Sequence edits at the interface between a minibinder and muramidase

A loop glutamate, grouped with several aspartates, gives this site on muramidase an acidic pocket, with aromatic and basic side chains nearby. The binder is a helical miniprotein of 68 residues. All complexes described here are models, and every binding outcome is predicted from them rather than measured.

Target sequence: MLRGIDVSAYQSSSYSTDGLSFVFIKATEGRSYVNPKLTAQTKHGRDAGLVVGFYHFLWPGNLQAQAEYFVKHAPEKAGDILAVDWERTSEGTHASNAEKDHFIRIVKDLRPNNQVVLYANRDFWLNVDTTSYAGDGLWIADYVTAGKPRIQAKWRFHQYTSDPLDKDVANFADKAALKKWAAGA

Starting binder: MDPELAAHIVRIGDAKAVYERFKSDPEFAAALRRRYPLLGTGVYTPREERHVGERAVDEARRVMARLQ

Co-folded model of the target and the binder:
């Protein structure tokens, strides 16, 4: 399994890339927030030869506007991955499963040449999801042994810890396989 | 002073102007705390804490821009 991380404003723009094959970078949240380190964190990942992904923190409502905001700020490059971060908001709300499915479809329509994955923790996947739709793949959060998330569904990425930062593994044979999948939108 | 909210401002790094305003203006600091009452209280998971912290710092930046 390939190793990667995911980063936001809380991580350095010069995060360690040792032993990594990929990075997911927070791009946007809702309709009005962009990660101020997005450009620098992107350059750092590309300079290190990582597969780069971008994620959007999804709020309920305004799905078209949020998707347009996300793709406006996420660089348009073949082989990049897009991700929908589906979790509880600062107001204790969350997008419904129908909103989550619809948002993924809007992003895929706006960026047809990029794979779009769903990020969800185990509780959301088991108890809030009702359609098992994860776009082009599931990015499951479950803080257990890397590569052994406690779900029945197939998954592409597993976030297995947040200490000292968010660490992920990708369910691909090697980096070439990951790159081929990322490019085959 | 509000050390939990200040810690988020410092950790994000590119918010020096926000931090200086937070230190020097108790009303600004109090208003920001009222908008984000649960930040730093242990209610949020570590990942949620970061999402909320990012919003709080961004809102503070926008408020400062409007006061110019």

At the start, the binder's helix 4 supplies most of the interface, while helix 1 lies against target Tyr10. Each step is made on the working design, the best so far, and compared with it.

Step 1. R11I, D14L and V52F replace binder Arg11 in helix 1, which rests on target Tyr10; loop residue Asp14, which grazes target Lys37; and Val52 in helix 4, which meets target Ser90. The predicted result is a large loss in affinity, and the edits are dropped. The variant cannot be placed reliably on the target, so contacts offer no explanation.

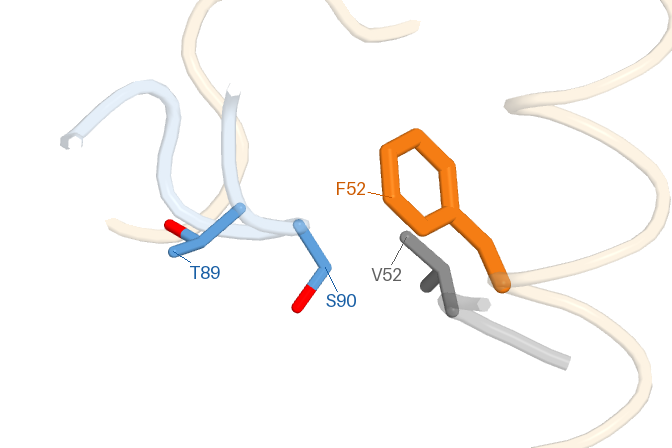
V52F beside target Thr89 and Ser90, with the old side chain in gray, the new one in orange and target residues in blue. Here and below, any dashes link polar atoms that lie close in one sampled model; a bond that most other predictions lack is treated as absent in the text.

Step 2. V43Y, Y44L, H51K and D58M alter a binder loop and helix 4. Val43 has no stable partner, Tyr44 brushes target Ser90, His51 hydrogen-bonds to target Lys26 and Glu87 and touches Phe57, and Asp58 meets target Tyr33. For this variant, modeled association is disfavored relative to the working design, which stands. No dependable pose emerges, though a lysine near target Lys26 could plausibly be repelled.

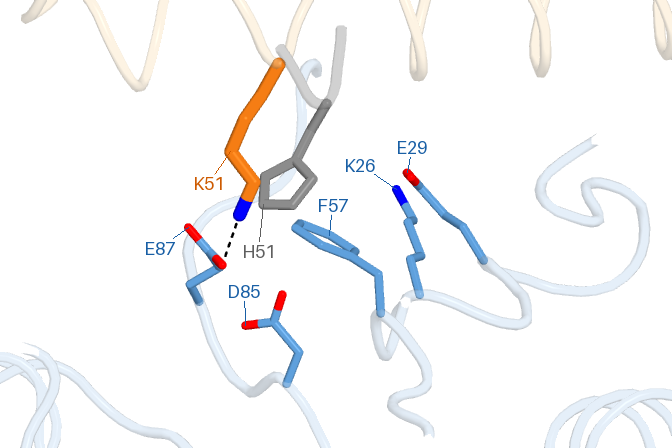
H51K among target Lys26, Glu29, Phe57, Asp85 and Glu87.

Step 3. R50N, E54K and R61Y all fall in helix 4. Binder Arg50 touches target Tyr10 and pairs with Asp166, binder Glu54 pairs with target Lys26 and hydrogen-bonds to Tyr33 and the Ala9 backbone, and binder Arg61 just reaches target Pro36. The computed effect on binding is strongly unfavorable, and the set is discarded. The new pose is uncertain. Charge reversal beside target Lys26 is a likely contributor, but is not isolated.

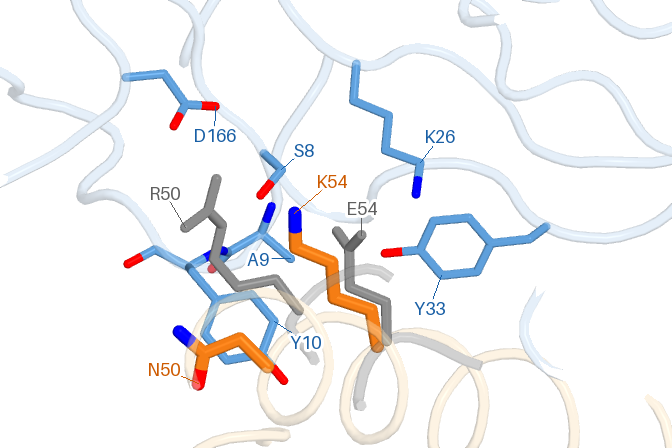
E54K and R50N, overlaid on the earlier design's pose, near target Ala9, Tyr10, Lys26 and Asp166.

Step 4. D58Y replaces the helix 4 aspartate that lies against target Tyr33. If this edit were made, binding would be expected to improve greatly, and it enters the working design. Binder Tyr58 keeps that contact and hydrogen-bonds to the side chain and backbone of target Ser32. The pose also shifts: binder Lys16 and Tyr19 take over target Tyr10 from binder His8 and Arg11, and binder Arg35 pairs with target Glu91. An aromatic ring probably suits target Tyr33 better than a carboxylate does, and the repositioning may also help.

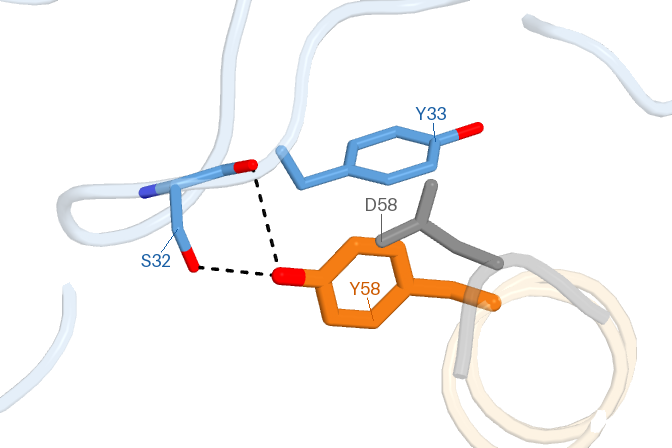
D58Y next to target Ser32 and Tyr33.

Step 5. Y44F, V52L and G53I come together. Binder Tyr44 now lies on target Arg88 and hydrogen-bonds to the Thr89 and Ser90 backbone; in helix 4, Val52 touches target Ser90 and Gly53 has no lasting contact. With these edits, the model suggests the binder may well bind more avidly, and all are kept. Phe44 rests against target Arg88, Ser90 and Gly92, Leu52 stays on target Ser90, and Ile53 remains off the interface. Binder His51 gains target Lys26 and Tyr55 while losing Glu29. Better packing or a helix stiffened by replacing glycine could account for the gain.

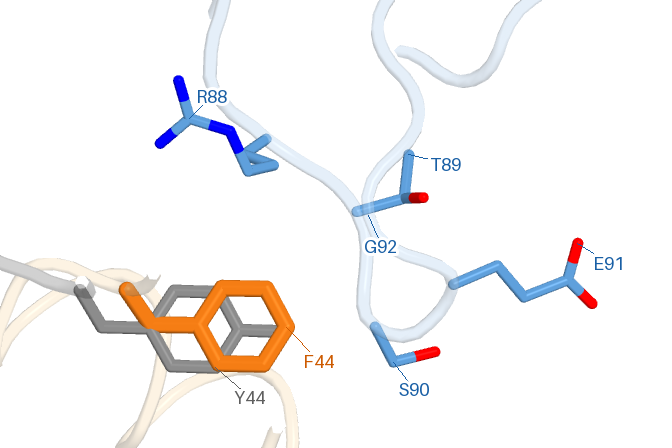
Y44F alongside the target stretch from Arg88 to Gly92.

Step 6. E48Q neutralizes a helix 4 glutamate that forms a salt bridge with target Arg88, hydrogen-bonds to its backbone and sits close to the like-charged Glu87. Introducing it is predicted to lower binding sharply, so binder Glu48 stays. The glutamine hydrogen-bonds to target Glu87 but lets go of Arg88. Holding that arginine apparently outweighs any repulsion between the two acids.

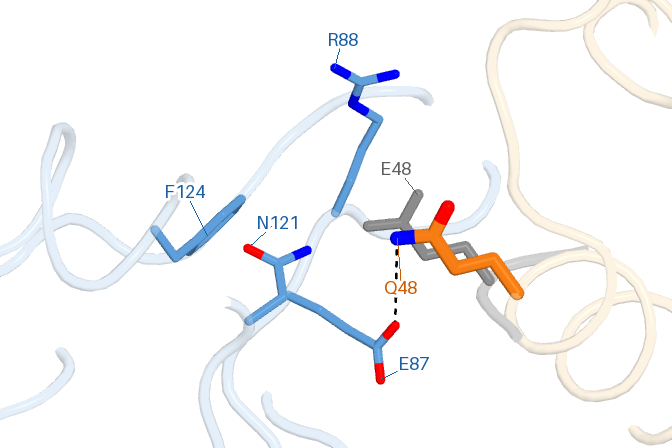
E48Q with target Glu87, Arg88, Asn121 and Phe124.

Step 7. E48Q, R50M, L52P and Y58A span helix 4. The old side chains contact, in turn, target Glu87 and Arg88; Tyr10 and Asp166; Ser90; and Tyr33 and Val34. The prediction reads as a large loss in affinity, and none is retained. Binder Gln48 hardly reaches its partners, Met50 loses the salt bridge to target Asp166, and Ala58 loses target Val34. Pro52 still meets target Ser90 but may distort the helix. Given step 6, E48Q alone could explain much of the loss.

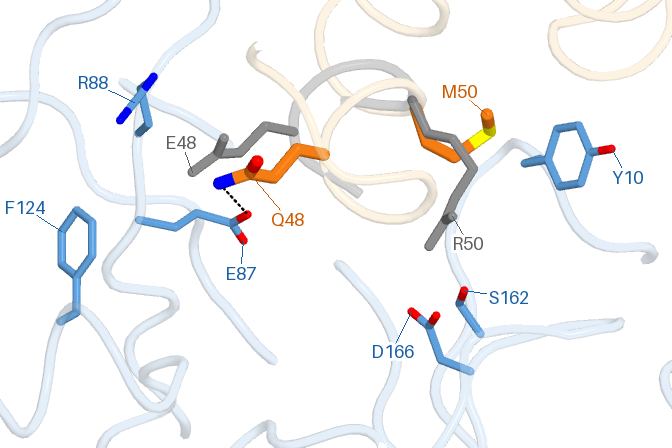
E48Q and R50M near target Tyr10, Glu87, Arg88 and Asp166.

Step 8. R11S, A15P, A31F and V43I are spread across the binder. Arg11 and Ala31, in helices 1 and 3, have no persistent target contact; Ala15 in helix 2 touches target Tyr10, and the Val43 backbone hydrogen-bonds to target Arg88. Computed association is favored over the working design, and all four carry forward. Pro15 covers target Ala9 as well as Tyr10, and Ile43 adds packing against target Arg88 while keeping the backbone bond. Binder Ser11 and Phe31 stay off the interface. The added nonpolar contact may be responsible, though no edit is tested alone.

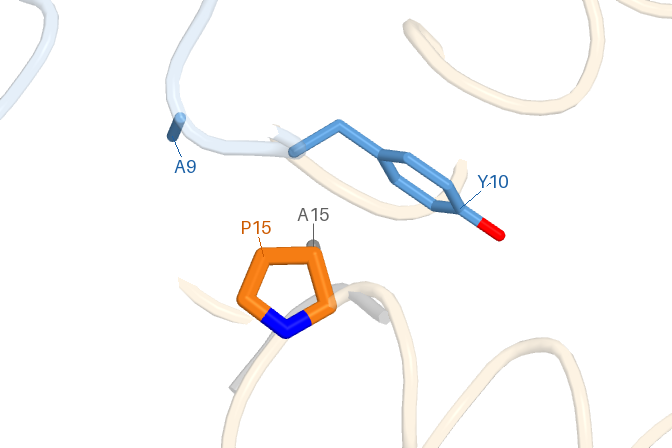
A15P beside target Ala9 and Tyr10.

Step 9. R47H, H51N and E54L change the polar face of helix 4. Arg47 forms salt bridges with target Asp6, Asp85, Glu87 and Asp166; His51 contacts target Lys26, Tyr55 and Phe57; and Glu54 bonds to target Lys26, Ser8 and the Ala9 and Tyr10 backbone. The modeled effect on binding is highly unfavorable, leaving the working design unchanged. No trustworthy pose is found. A short, mostly neutral histidine probably cannot replace arginine in the acidic pocket, and leucine cannot make glutamate's polar bonds.

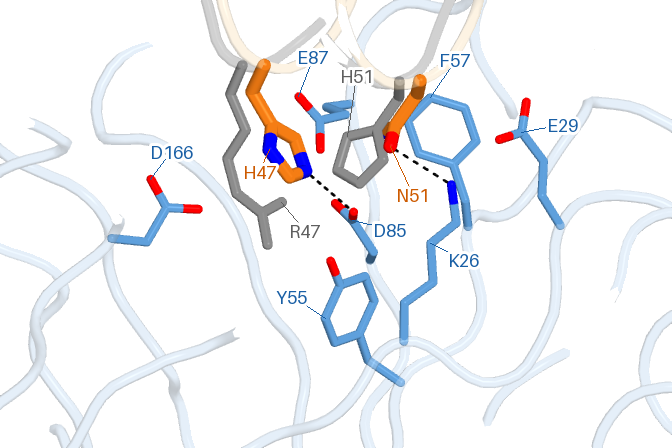
R47H and H51N among target Lys26, Tyr55, Phe57, Asp85, Glu87 and Asp166.

Step 10. F44D puts an acid in place of the binder loop ring that rests on target Arg88 and Ser90. If it were made, binding would be expected to suffer badly, so the phenylalanine remains. Asp44 forms a salt bridge with target Arg88, but the packing disappears, and binder Arg47 and Glu48 no longer pack against target Glu87. This spot seems to need a broad ring more than a complementary charge.

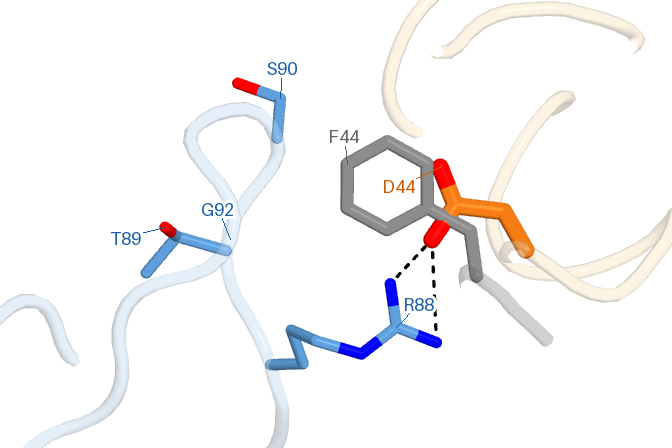
F44D with target Arg88, Thr89, Ser90 and Gly92.

Step 11. I12F, Y36F, G42R and F44L alter helix 1 and loop positions. Binder Ile12 and Gly42 have no regular partner, Tyr36 skims target Ser90, and Phe44 lies on target Arg88 and Ser90. With these edits, the binder is predicted to bind far less avidly, and they are set aside. None of the new residues holds a target contact, and binder Arg47 loses its salt bridges to target Asp6 and Asp85. Removal of the ring is a plausible cause, consistent with step 10.

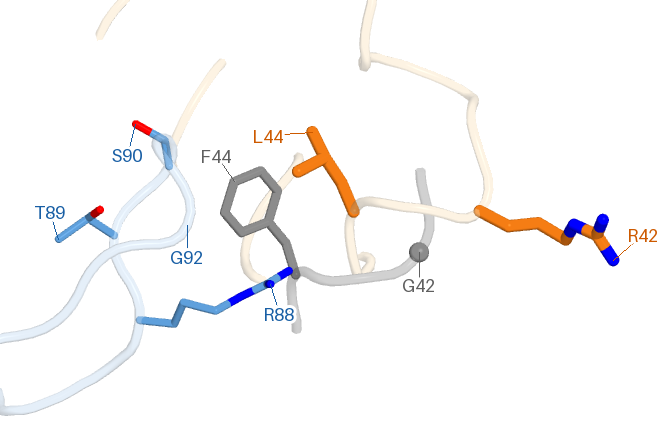
F44L and G42R near target Arg88, Thr89, Ser90 and Gly92.

Step 12. H51V replaces the helix 4 histidine that hydrogen-bonds to target Lys26 and nestles against Tyr55 and Phe57. Introducing it lowers predicted binding steeply, and the histidine is kept. Of those target residues, valine reaches only Phe57, and binder Arg47 loses its bonds to target Asp6 and Tyr55. Histidine's particular combination of size and hydrogen bonding appears to fit here and may help seat the nearby arginine.

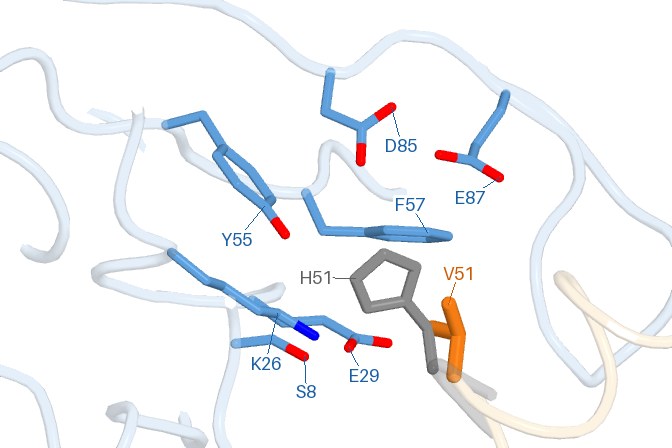
H51V surrounded by target Ser8, Lys26, Tyr55, Phe57 and Glu87.

Step 13. Y19V, E48Y and H51D replace binder Tyr19, a helix 2 contact for target Tyr10; Glu48, the partner of target Arg88; and His51, which meets target Lys26, Tyr55 and Phe57. The calculation points to a large loss in affinity, and the edits are not adopted. Val19 still touches target Tyr10, Tyr48 turns to target Glu29, Phe57, Thr89 and Ser90, and Asp51 bonds to target Ser8 and Lys26. These new contacts seemingly fail to repay the lost Arg88 salt bridge and histidine packing.

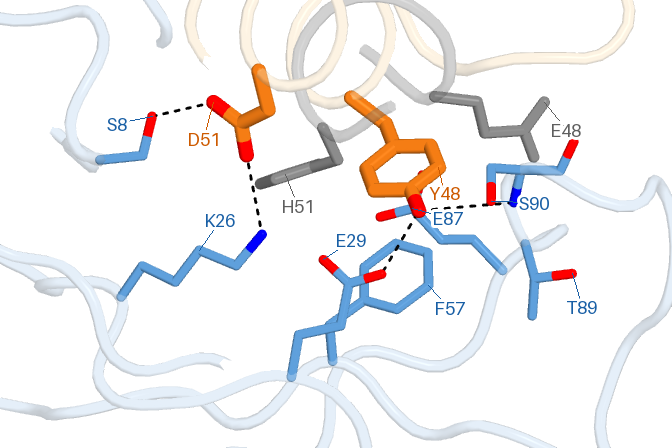
E48Y and H51D with target Ser8, Lys26, Glu29, Phe57 and Ser90.

Step 14. P15L, H51Y and Y58F alter the binder's contacts with, respectively, target Ala9 and Tyr10; Lys26, Tyr55 and Phe57; and Tyr33 and Val34. Predicted association is heavily disfavored relative to the working design, which is retained. Binder Leu15 and Phe58 keep the same partners, whereas Tyr51 holds target Phe57 but trades Lys26 and Tyr55 for Glu87. Binder Arg47 loses its bonds to target Asp6, Tyr55 and Asp85. The resemblance to step 12 makes H51Y the leading suspect.

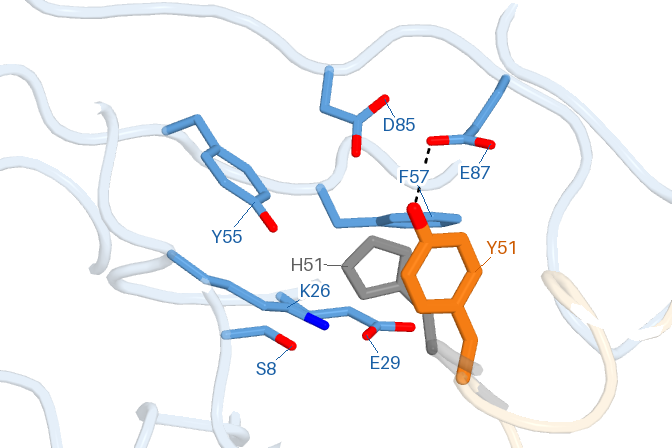
H51Y among target Lys26, Tyr55, Phe57, Asp85 and Glu87.

Step 15. K16Y replaces a helix 2 lysine that leans on target Tyr10. Its computed effect on binding is essentially null, and the lysine stays. The tyrosine touches the same residue, suggesting that either side chain supplies enough surface.

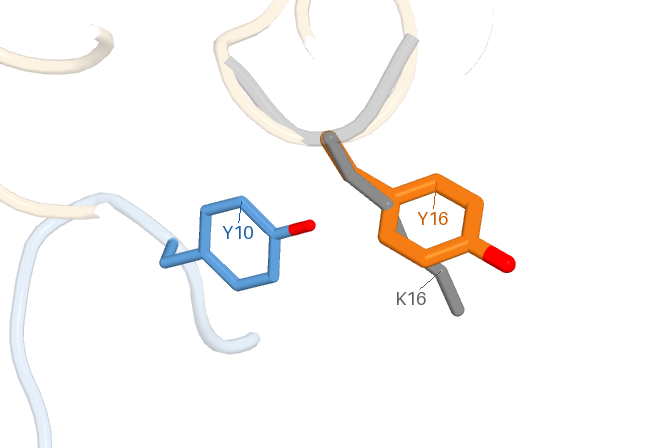
K16Y beside target Tyr10.

Step 16. R47Y, E48D, E54I and R55V alter charged residues of helix 4. Arg47 occupies the acidic pocket, Glu48 pairs with target Arg88, Glu54 pairs with target Lys26, and Arg55 pairs with target Glu29 while lying against Tyr33 and Trp59. If these edits were made, binding would be severely compromised according to the model, so they are dropped. The variant has no reliable placement. Disrupted charge pairing is a reasonable inference, but individual effects cannot be separated.

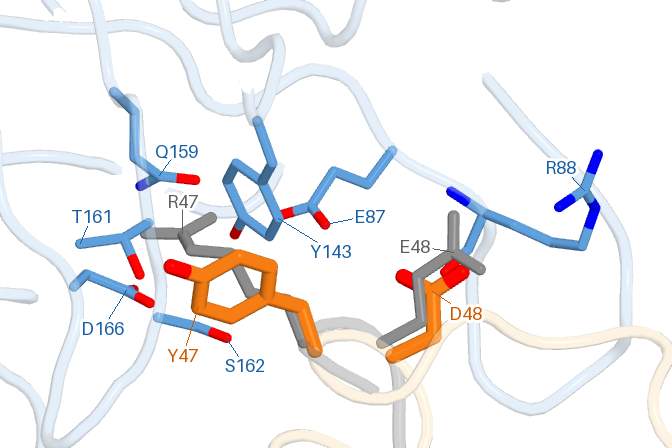
R47Y and E48D, overlaid on the earlier design's pose, near target Glu87, Arg88, Gln159 and Asp166.

The best design overall combines D58Y from step 4; Y44F, V52L and G53I from step 5; and R11S, A15P, A31F and V43I from step 8. It is predicted to bind far better than the starting binder, and its interface is modeled with confidence.

Final binder: MDPELAAHIVSIGDPKAVYERFKSDPEFAAFLRRRYPLLGTGIFTPREERHLIERAVYEARRVMARLQ

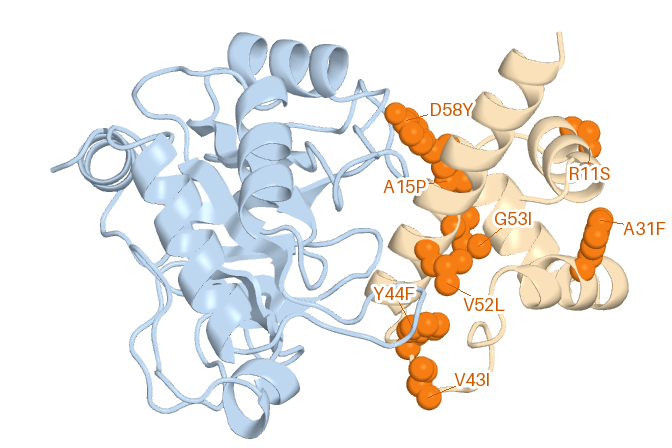
The final complex, with the target in pale blue, the binder in pale orange and side chains that differ from the start as orange spheres.

The predictions favor a binder whose helix 4 matches the target's charges: Arg47 in the pocket of target Asp6, Asp85, Glu87 and Asp166, Glu48 on target Arg88, Arg50 on target Asp166, Glu54 on target Lys26 and Arg55 on target Glu29. Among them, binder His51 fits against target Lys26, Tyr55 and Phe57. Single edits support Glu48 and His51, while the others rest on contacts and combined edits.

Around this polar center, the models favor aromatic rings at binder position 44, against target Arg88 and Ser90, and position 58, against target Tyr33 and Val34. Binder Pro15, Ile43 and Leu52 add nonpolar packing, and position 16 accepts lysine or tyrosine. The predictions argue against neutralizing Glu48, replacing His51, removing the ring at position 44, or giving up established packing merely to gain a salt bridge.